# Antibody substitutions against a DUF1659 domain-containing protein

The target is a DUF1659 domain-containing protein from Eubacteriales.

Target sequence: MAVVSTPVSSALSIKFKAGIDSKGKDIIKSKKFSNVKVTAAPDKLLEIGTALGSLLKNEFVSVERTDDSVLVNE

Starting antibody Fv, numbered sequentially along each chain: VH: QVQLVQSGAEVKKPGASVKVSCKAFGYNFKTERIHWVRQAPGQGLEWVGWILALFGKKNYAQKFQGRVTMTRDTSISTAYMELSRLRSDDTAVYYCARRNNYIFGLDIWGQGTMVTVSS VL: DIQMTQSPSSVSASVGDRVTIACRASESIGNDLNWYQQRPGKAPQLLIYAASRLHSGVPSRFSGSGSGTDFTLTINSLQPEDFATYYCQQQDPNSVTFGGGTKLEIK

Modelled complex:
Amino acid sequence: MAVVSTPVSSALSIKFKAGIDSKGKDIIKSKKFSNVKVTAAPDKLLEIGTALGSLLKNEFVSVERTDDSVLVNE
Amino acid sequence: QVQLVQSGAEVKKPGASVKVSCKAFGYNFKTERIHWVRQAPGQGLEWVGWILALFGKKNYAQKFQGRVTMTRDTSISTAYMELSRLRSDDTAVYYCARRNNYIFGLDIWGQGTMVTVSS
Amino acid sequence: DIQMTQSPSSVSASVGDRVTIACRASESIGNDLNWYQQRPGKAPQLLIYAASRLHSGVPSRFSGSGSGTDFTLTINSLQPEDFATYYCQQQDPNSVTFGGGTKLEIK
Repeated sequence: MAVVSTPVSSALSIKFKAGIDSKGKDIIKSKKFSNVKVTAAPDKLLEIGTALGSLLKNEFVSVERTDDSVLVNE
Repeated sequence: QVQLVQSGAEVKKPGASVKVSCKAFGYNFKTERIHWVRQAPGQGLEWVGWILALFGKKNYAQKFQGRVTMTRDTSISTAYMELSRLRSDDTAVYYCARRNNYIFGLDIWGQGTMVTVSS
Repeated sequence: DIQMTQSPSSVSASVGDRVTIACRASESIGNDLNWYQQRPGKAPQLLIYAASRLHSGVPSRFSGSGSGTDFTLTINSLQPEDFATYYCQQQDPNSVTFGGGTKLEIK
């Protein structure tokens, strides 16, 4: 009997600079896109996410992927 | 090495069109905006517009609306700027430049393309 | 459209001098202001971004300051290679405006 992790959903988040706090540090915020295939290739997600970030009004920081999985017995 | 290499000098008559190319090396051409900036002899820098290659999205300075077309070919990492109905005051060096997504600055510039419009 | 006004249009100075160049925006642009150096016959080069941040490889004698509408480029201890024209540039999400330029001549 083995426990397996089964992917069920993926989301893409774009991080960007949203201002400066009182200490002069960058405030980082994100914009999330939830309709991402669990099988989407990481290099394609990075490319699309980076290009979408280029269109935002704030400087780009990073592209992040969040995956949700269900743990089940086989 | 990251660089932008532009097509060679052009001499045109008034009323003609010119198409300048800008080939990108050493980075992902699809994800960083390419800006076009011109400089008439002895004058300052004048922004023409930008294109983002992955989506083909573009924005032109109001002065050039209706006369400029920006395109790209992602298979050869090349951006193009075409200016139509040329007149003598379009004589300038035309630069392409990459806008860096992380700093929002034009950090890599092409060598410039001289376009001369004369009778 | 945002207007960018540079002053002075030209300045002469000696090697070792401190030179200050001003740029004013017609409306507040926060810190969305870049500075470029253009040597004769060359393409412009990025010096300063986000009003005050030095671009990679730029000598520390260059500095930028200001926010909102009033910005300053300062060159400490002027060197012969600093003979060039300097441009400020506002960075809007969709458009770009350059200042008229400041020509720095070295005596």

All structures and binding effects here are computational predictions, not experimental measurements.

## 1. Heavy-chain L54I

With L54I in CDR-H2, predicted binding is far looser than for the starting design, the first incumbent. Leu54 rests against Glu47, Ile48 and Ala51 of the target helix, whereas the variant yields no reliable bound structure. Isoleucine branches closer to the backbone and may fit this site poorly. Leu54 stays.

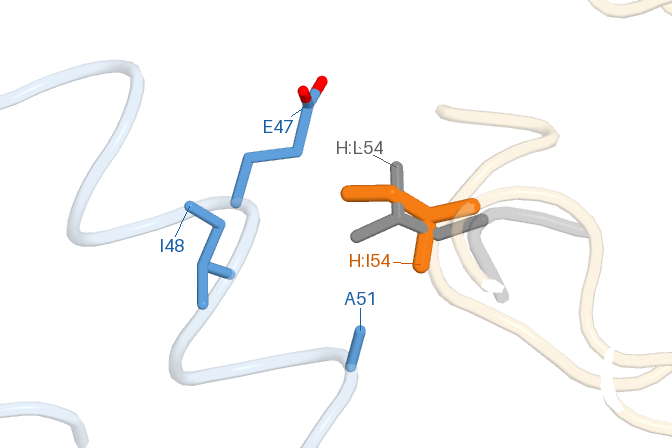
Heavy-chain L54I, with the old side chain gray, the new one orange, and target Glu47, Ile48 and Ala51 blue. Here and below, any dashes link polar atoms that lie close in one sampled model; the text goes by what most predictions agree on, which may be fewer bonds.

## 2. Heavy-chain L54G

After L54G, the antibody is expected to hold the target far more loosely than the incumbent does. Glycine removes the side chain that covers target Glu47, Ile48 and Ala51, and the complex cannot be placed with confidence. Lost nonpolar packing and a more flexible loop are plausible causes. Leu54 is retained.

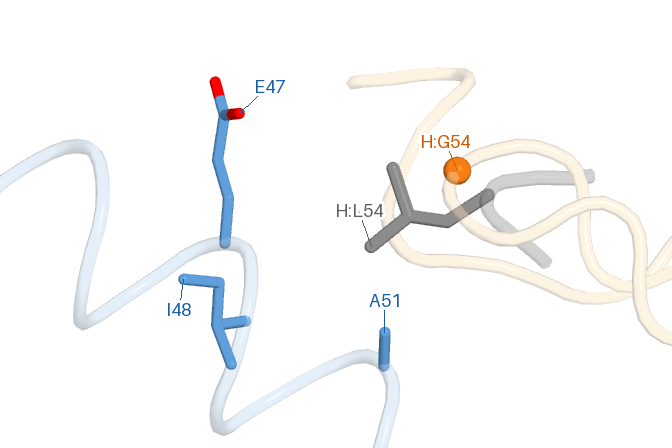
Heavy-chain L54G beside target Glu47, Ile48 and Ala51.

## 3. Heavy-chain F104T

The computed verdict on F104T in CDR-H3 is an improved binder. Phe104 lies against target Lys57, Asn58 and Glu59; threonine keeps only the Asn58 and Glu59 contacts. Heavy-chain Arg33 and Arg99 gain hydrogen bonds to the target Leu56 backbone. Arg99 releases target Ser54, which gains a bond from the heavy-chain Thr31 backbone. The smaller residue may let the target loop settle against these neighbours. F104T is carried forward.

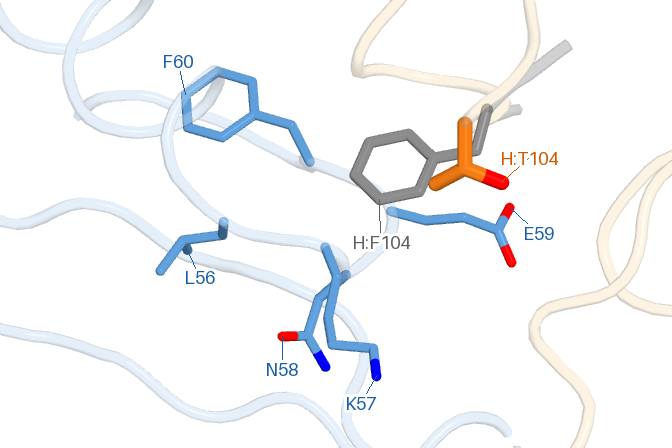
Heavy-chain F104T with the target loop from Leu56 to Phe60.

## 4. Heavy-chain R99N

The modelled interaction suffers greatly with R99N in CDR-H3. In the incumbent, Arg99 donates hydrogen bonds to the backbone of target Leu56 and Lys57. The variant has no dependable binding geometry, perhaps because asparagine is too short to reach those carbonyls. Arg99 stays.

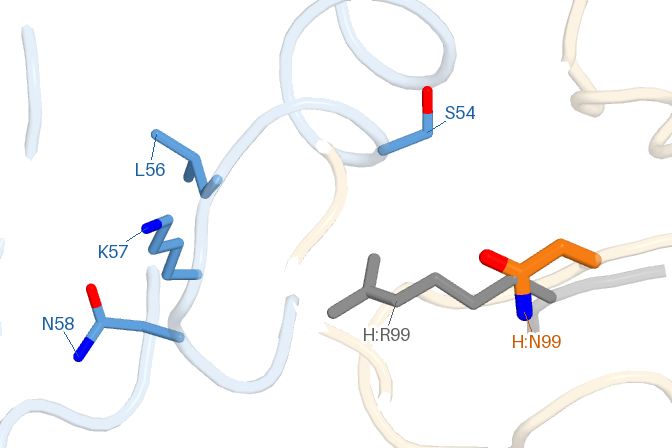
Heavy-chain R99N near target Ser54, Leu56, Lys57 and Asn58.

## 5. Heavy-chain Y102W

Y102W in CDR-H3 is predicted to bind far more loosely than the incumbent. Either ring contacts target Phe60, but heavy-chain Thr31 and Arg33 lose their respective hydrogen bonds to target Ser54 and Leu56. Although light-chain Gln91 gains a bond to the target Lys57 backbone, the larger indole may push the interface out of alignment. Tyr102 is kept.

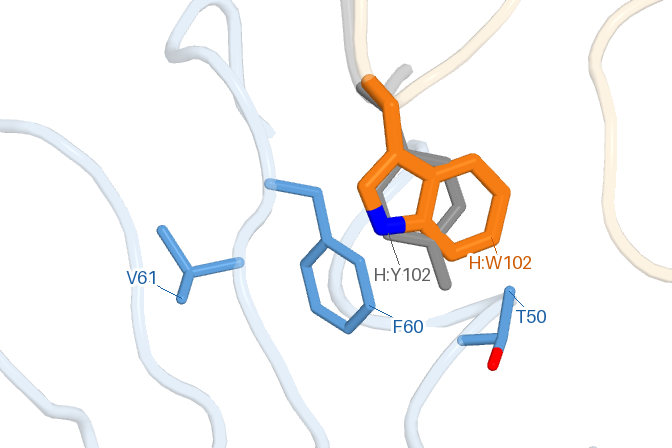
Heavy-chain Y102W with target Thr50, Phe60 and Val61.

## 6. Heavy-chain E32Q

After E32Q in CDR-H1, the antibody is expected to hold the target more tightly than the incumbent does. Both side chains only graze target Thr50 and Ser54. Heavy-chain Trp50 and Leu52 lose their packing against target Leu55 and Ala51, respectively, so the contacts do not explain the gain. Removing a negative charge may ease the approach to a surface bearing target Glu47 and Glu59. E32Q joins the incumbent.

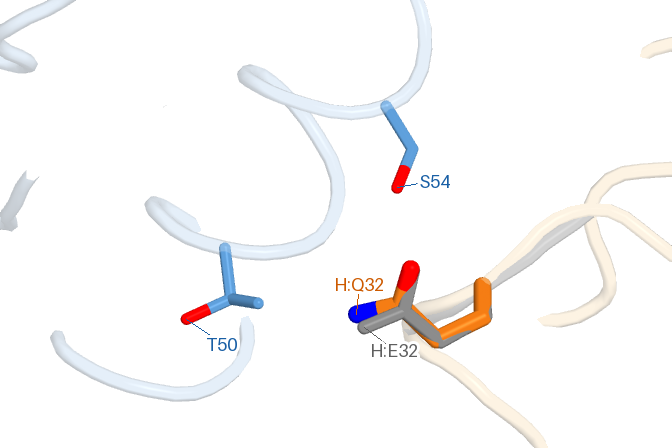
Heavy-chain E32Q beside target Thr50 and Ser54.

## 7. Heavy-chain R99I

For R99I, the prediction is an impaired binder. Isoleucine cannot replace arginine's hydrogen bonds to the target Leu56 and Lys57 backbone and makes no lasting contact. Light-chain Pro93 gains packing against target Lys57, but polar links disappear: heavy-chain Arg33 to target Leu56, heavy-chain Asn101 to target Ser54, and light-chain Arg53 to target Asp26. Together with R99N, this suggests a need for a long hydrogen-bond donor. Arg99 remains.

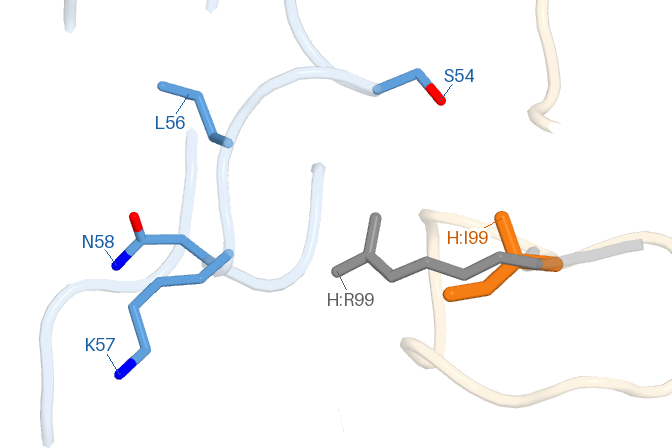
Heavy-chain R99I near target Ser54, Leu56, Lys57 and Asn58.

## 8. Light-chain Q91Y

The computed strength of the interaction is essentially unaffected by Q91Y in CDR-L3. Gln91 only brushes target Lys57, while tyrosine packs against it, now joined by light-chain Asp32 and Pro93. Added contact with a flexible lysine may be worth little. The incumbent keeps Gln91.

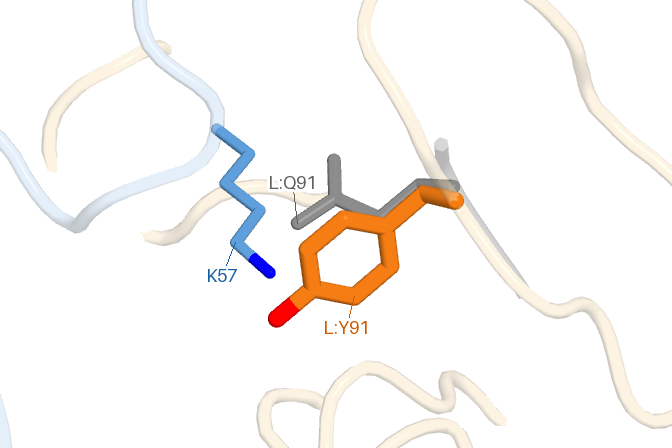
Light-chain Q91Y beside target Lys57.

## 9. Heavy-chain N101L

With N101L in CDR-H3, predicted binding is looser than the incumbent's. The Asn101 side chain hydrogen-bonds to target Ser54 and the Thr50 backbone. Leucine lies against target Thr50, Ser54 and Phe60 and preserves the main-chain bond to Phe60, but it has no polar tip. That loss appears to outweigh new contacts from heavy-chain Trp50, Leu52 and Arg99. Asn101 stays.

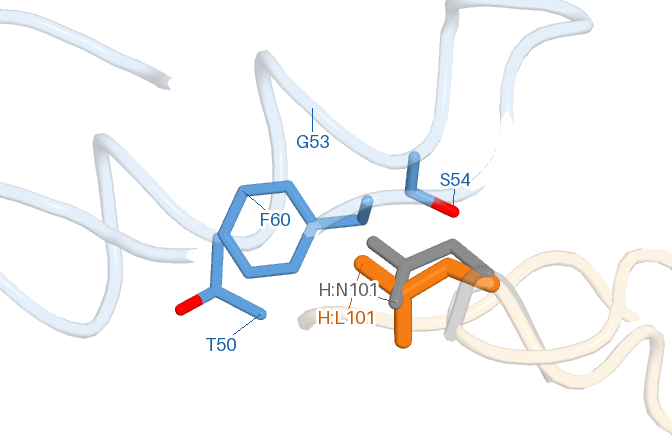
Heavy-chain N101L among target Thr50, Gly53, Ser54 and Phe60.

## 10. Light-chain Y49F

After the framework substitution Y49F, the antibody is expected to hold the target about as tightly as the incumbent does. Tyr49 scarcely reaches target Glu59, and phenylalanine has no consistent target partner. The salt bridge from light-chain Arg53 to target Asp26 also goes, suggesting that neither it nor the hydroxyl is essential. Y49F is not adopted.

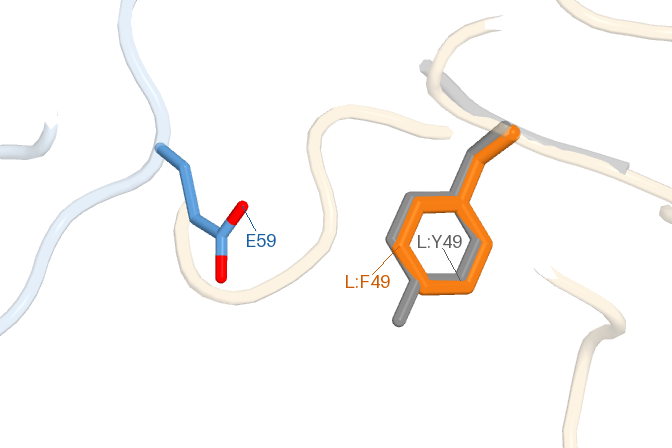
Light-chain Y49F near target Glu59.

## 11. Heavy-chain R33L

The modelled verdict on R33L in CDR-H1 is an improved binder. Arginine's hydrogen bonds to the target Ser54 and Leu56 backbone give way to leucine packing against Ser54. Heavy-chain Arg99 shifts a bond from the backbone of target Lys57 to that of Ser54. Heavy-chain Trp50 replaces Phe55 against target Leu55, and heavy-chain Leu52 trades target Ser54 for Ala51.

Leucine may be cheaper to bury than a charged group, particularly when Arg99 can satisfy the same carbonyls. R33L is carried forward.

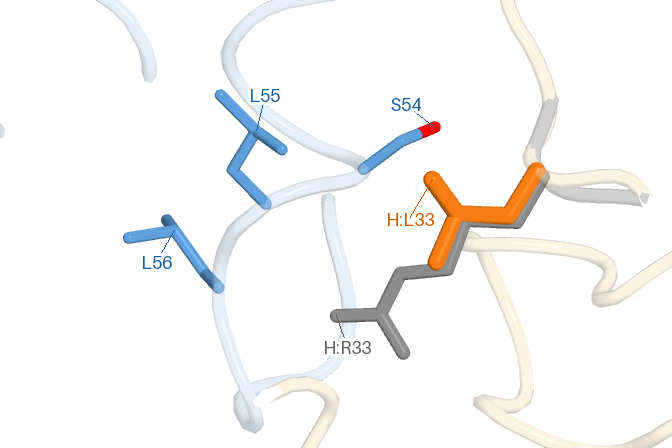
Heavy-chain R33L with target Ser54, Leu55 and Leu56.

## 12. Heavy-chain L54F

The predicted interaction neither benefits nor suffers appreciably from L54F. Phenylalanine covers target Glu47, Ile48 and Ala51, as leucine does. Heavy-chain Leu52 moves its contact from target Ala51 to Ser54, and heavy-chain Asn101 picks up target Gly53. The site seems to accept a substantial hydrophobic side chain provided it does not branch at the beta carbon. Leu54 remains.

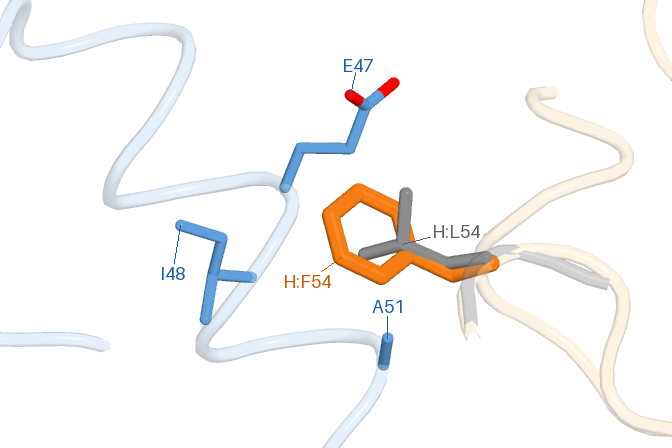
Heavy-chain L54F beside target Glu47, Ile48 and Ala51.

## 13. Heavy-chain L33F

L33F is computed to bind far more loosely than the incumbent. Leu33 sits against target Ser54, but no trustworthy complex emerges with phenylalanine. A rigid ring may not fit a space that admits leucine or flexible arginine. Leu33 is kept.

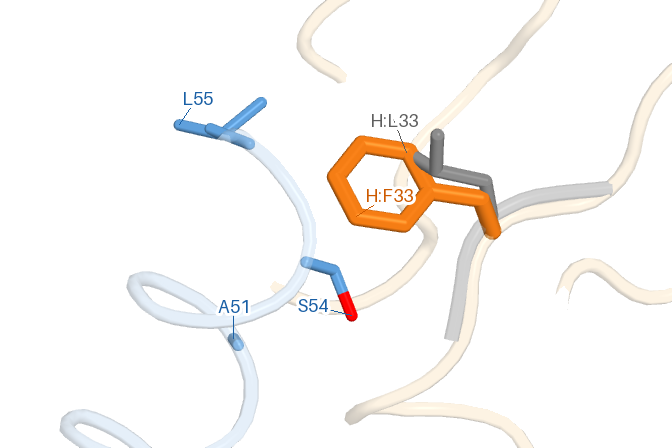
Heavy-chain L33F laid onto the earlier design's pose, with target Ala51, Ser54 and Leu55.

## 14. Light-chain D32G

After D32G in CDR-L1, the expected grip on the target roughly matches the incumbent's. Asp32 packs and forms a salt bridge with target Lys57, whereas glycine makes no persistent contact. The ion pair may only just repay the cost of shedding water from its charges. Asp32 stays.

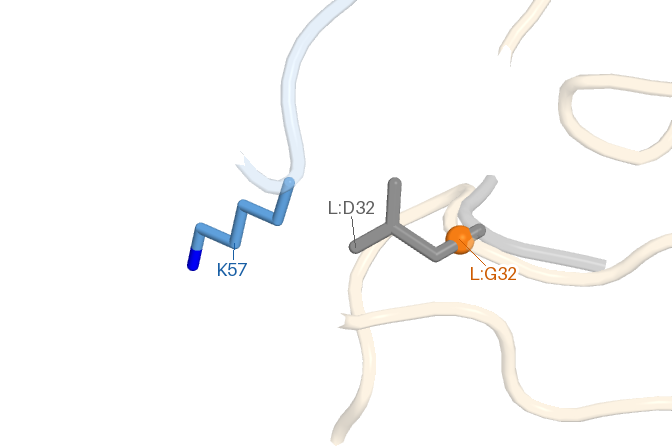
Light-chain D32G beside target Lys57.

## 15. Heavy-chain L33Y

For L33Y, the prediction is a severely impaired binder. Where leucine rests on target Ser54, tyrosine gives no reliable bound arrangement to inspect. The parallel with phenylalanine points to the aromatic ring, more than the hydroxyl, as the likely obstacle. Leu33 is retained.

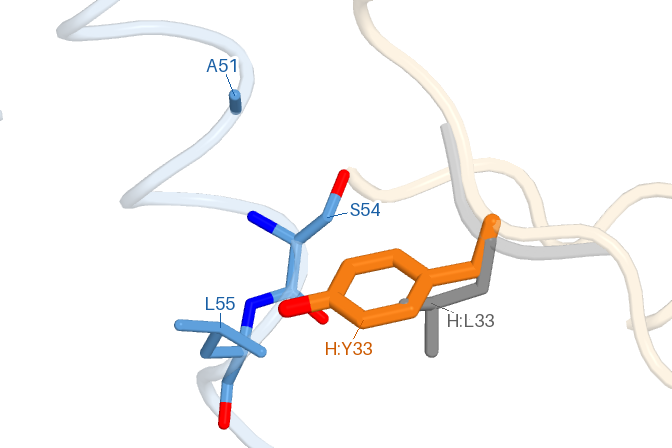
Heavy-chain L33Y laid onto the earlier design's pose, with target Ala51, Ser54 and Leu55.

## 16. Heavy-chain Y102H

Modelled binding is essentially unaffected by Y102H. Histidine preserves tyrosine's packing against target Phe60 and adds a hydrogen bond to its backbone, without evident net gain. A single ring appears to suit this position better than tryptophan's fused pair. The incumbent keeps Tyr102.

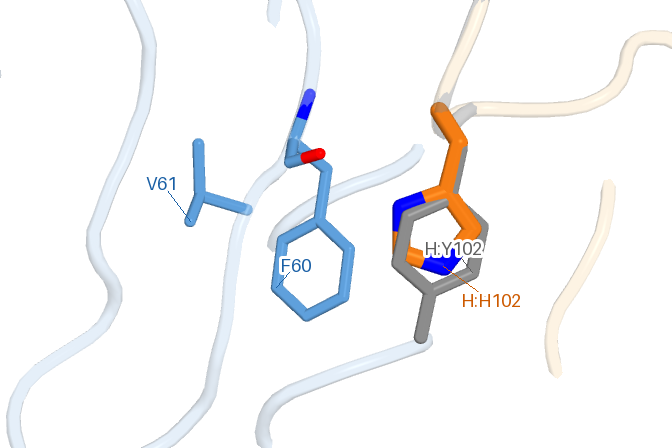
Heavy-chain Y102H with target Phe60 and Val61.

## The final design and the target's preferences

The best design carries heavy-chain E32Q, R33L and F104T, and is predicted to bind far better than the start, through a confidently modelled interface.

Final sequence: VH: QVQLVQSGAEVKKPGASVKVSCKAFGYNFKTQLIHWVRQAPGQGLEWVGWILALFGKKNYAQKFQGRVTMTRDTSISTAYMELSRLRSDDTAVYYCARRNNYITGLDIWGQGTMVTVSS VL: DIQMTQSPSSVSASVGDRVTIACRASESIGNDLNWYQQRPGKAPQLLIYAASRLHSGVPSRFSGSGSGTDFTLTINSLQPEDFATYYCQQQDPNSVTFGGGTKLEIK

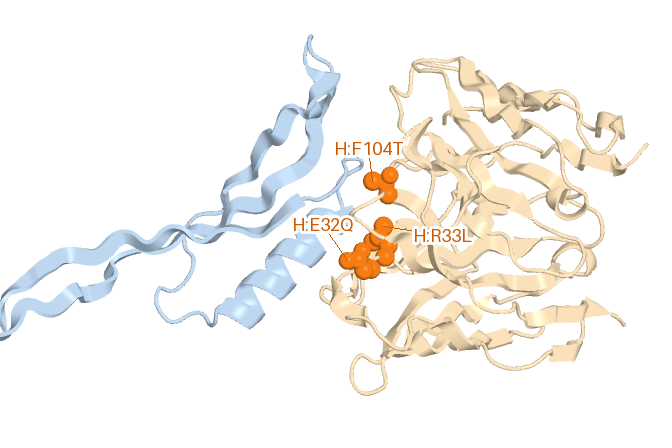
The final complex, with the target pale blue, the antibody pale orange, and side chains that differ from the start as orange spheres.

The predictions favor nonpolar heavy-chain cover over the target helix from Glu47 to Leu55, supplied by Leu33, Trp50, Leu52, Leu54 and Phe55, with heavy-chain Asn28 and Lys30 pairing with target Glu47. Heavy-chain position 54 takes leucine or phenylalanine, position 33 does best with leucine, and position 32 prefers neutral glutamine to glutamate.

Where the target helix runs into its loop, they favor polar recognition by the heavy chain: Arg99 reaching backbone carbonyls and Asn101 bonding to target Thr50, Ser54 and Phe60. Alongside these belong tyrosine or histidine at heavy-chain 102 and compact threonine at 104. The tested light-chain substitutions matter little.

The heavy-chain changes to avoid, on these predictions, are glycine or isoleucine at 54, aromatic rings at 33, tryptophan at 102, and replacements that sacrifice the side-chain hydrogen bonds of Arg99 or Asn101.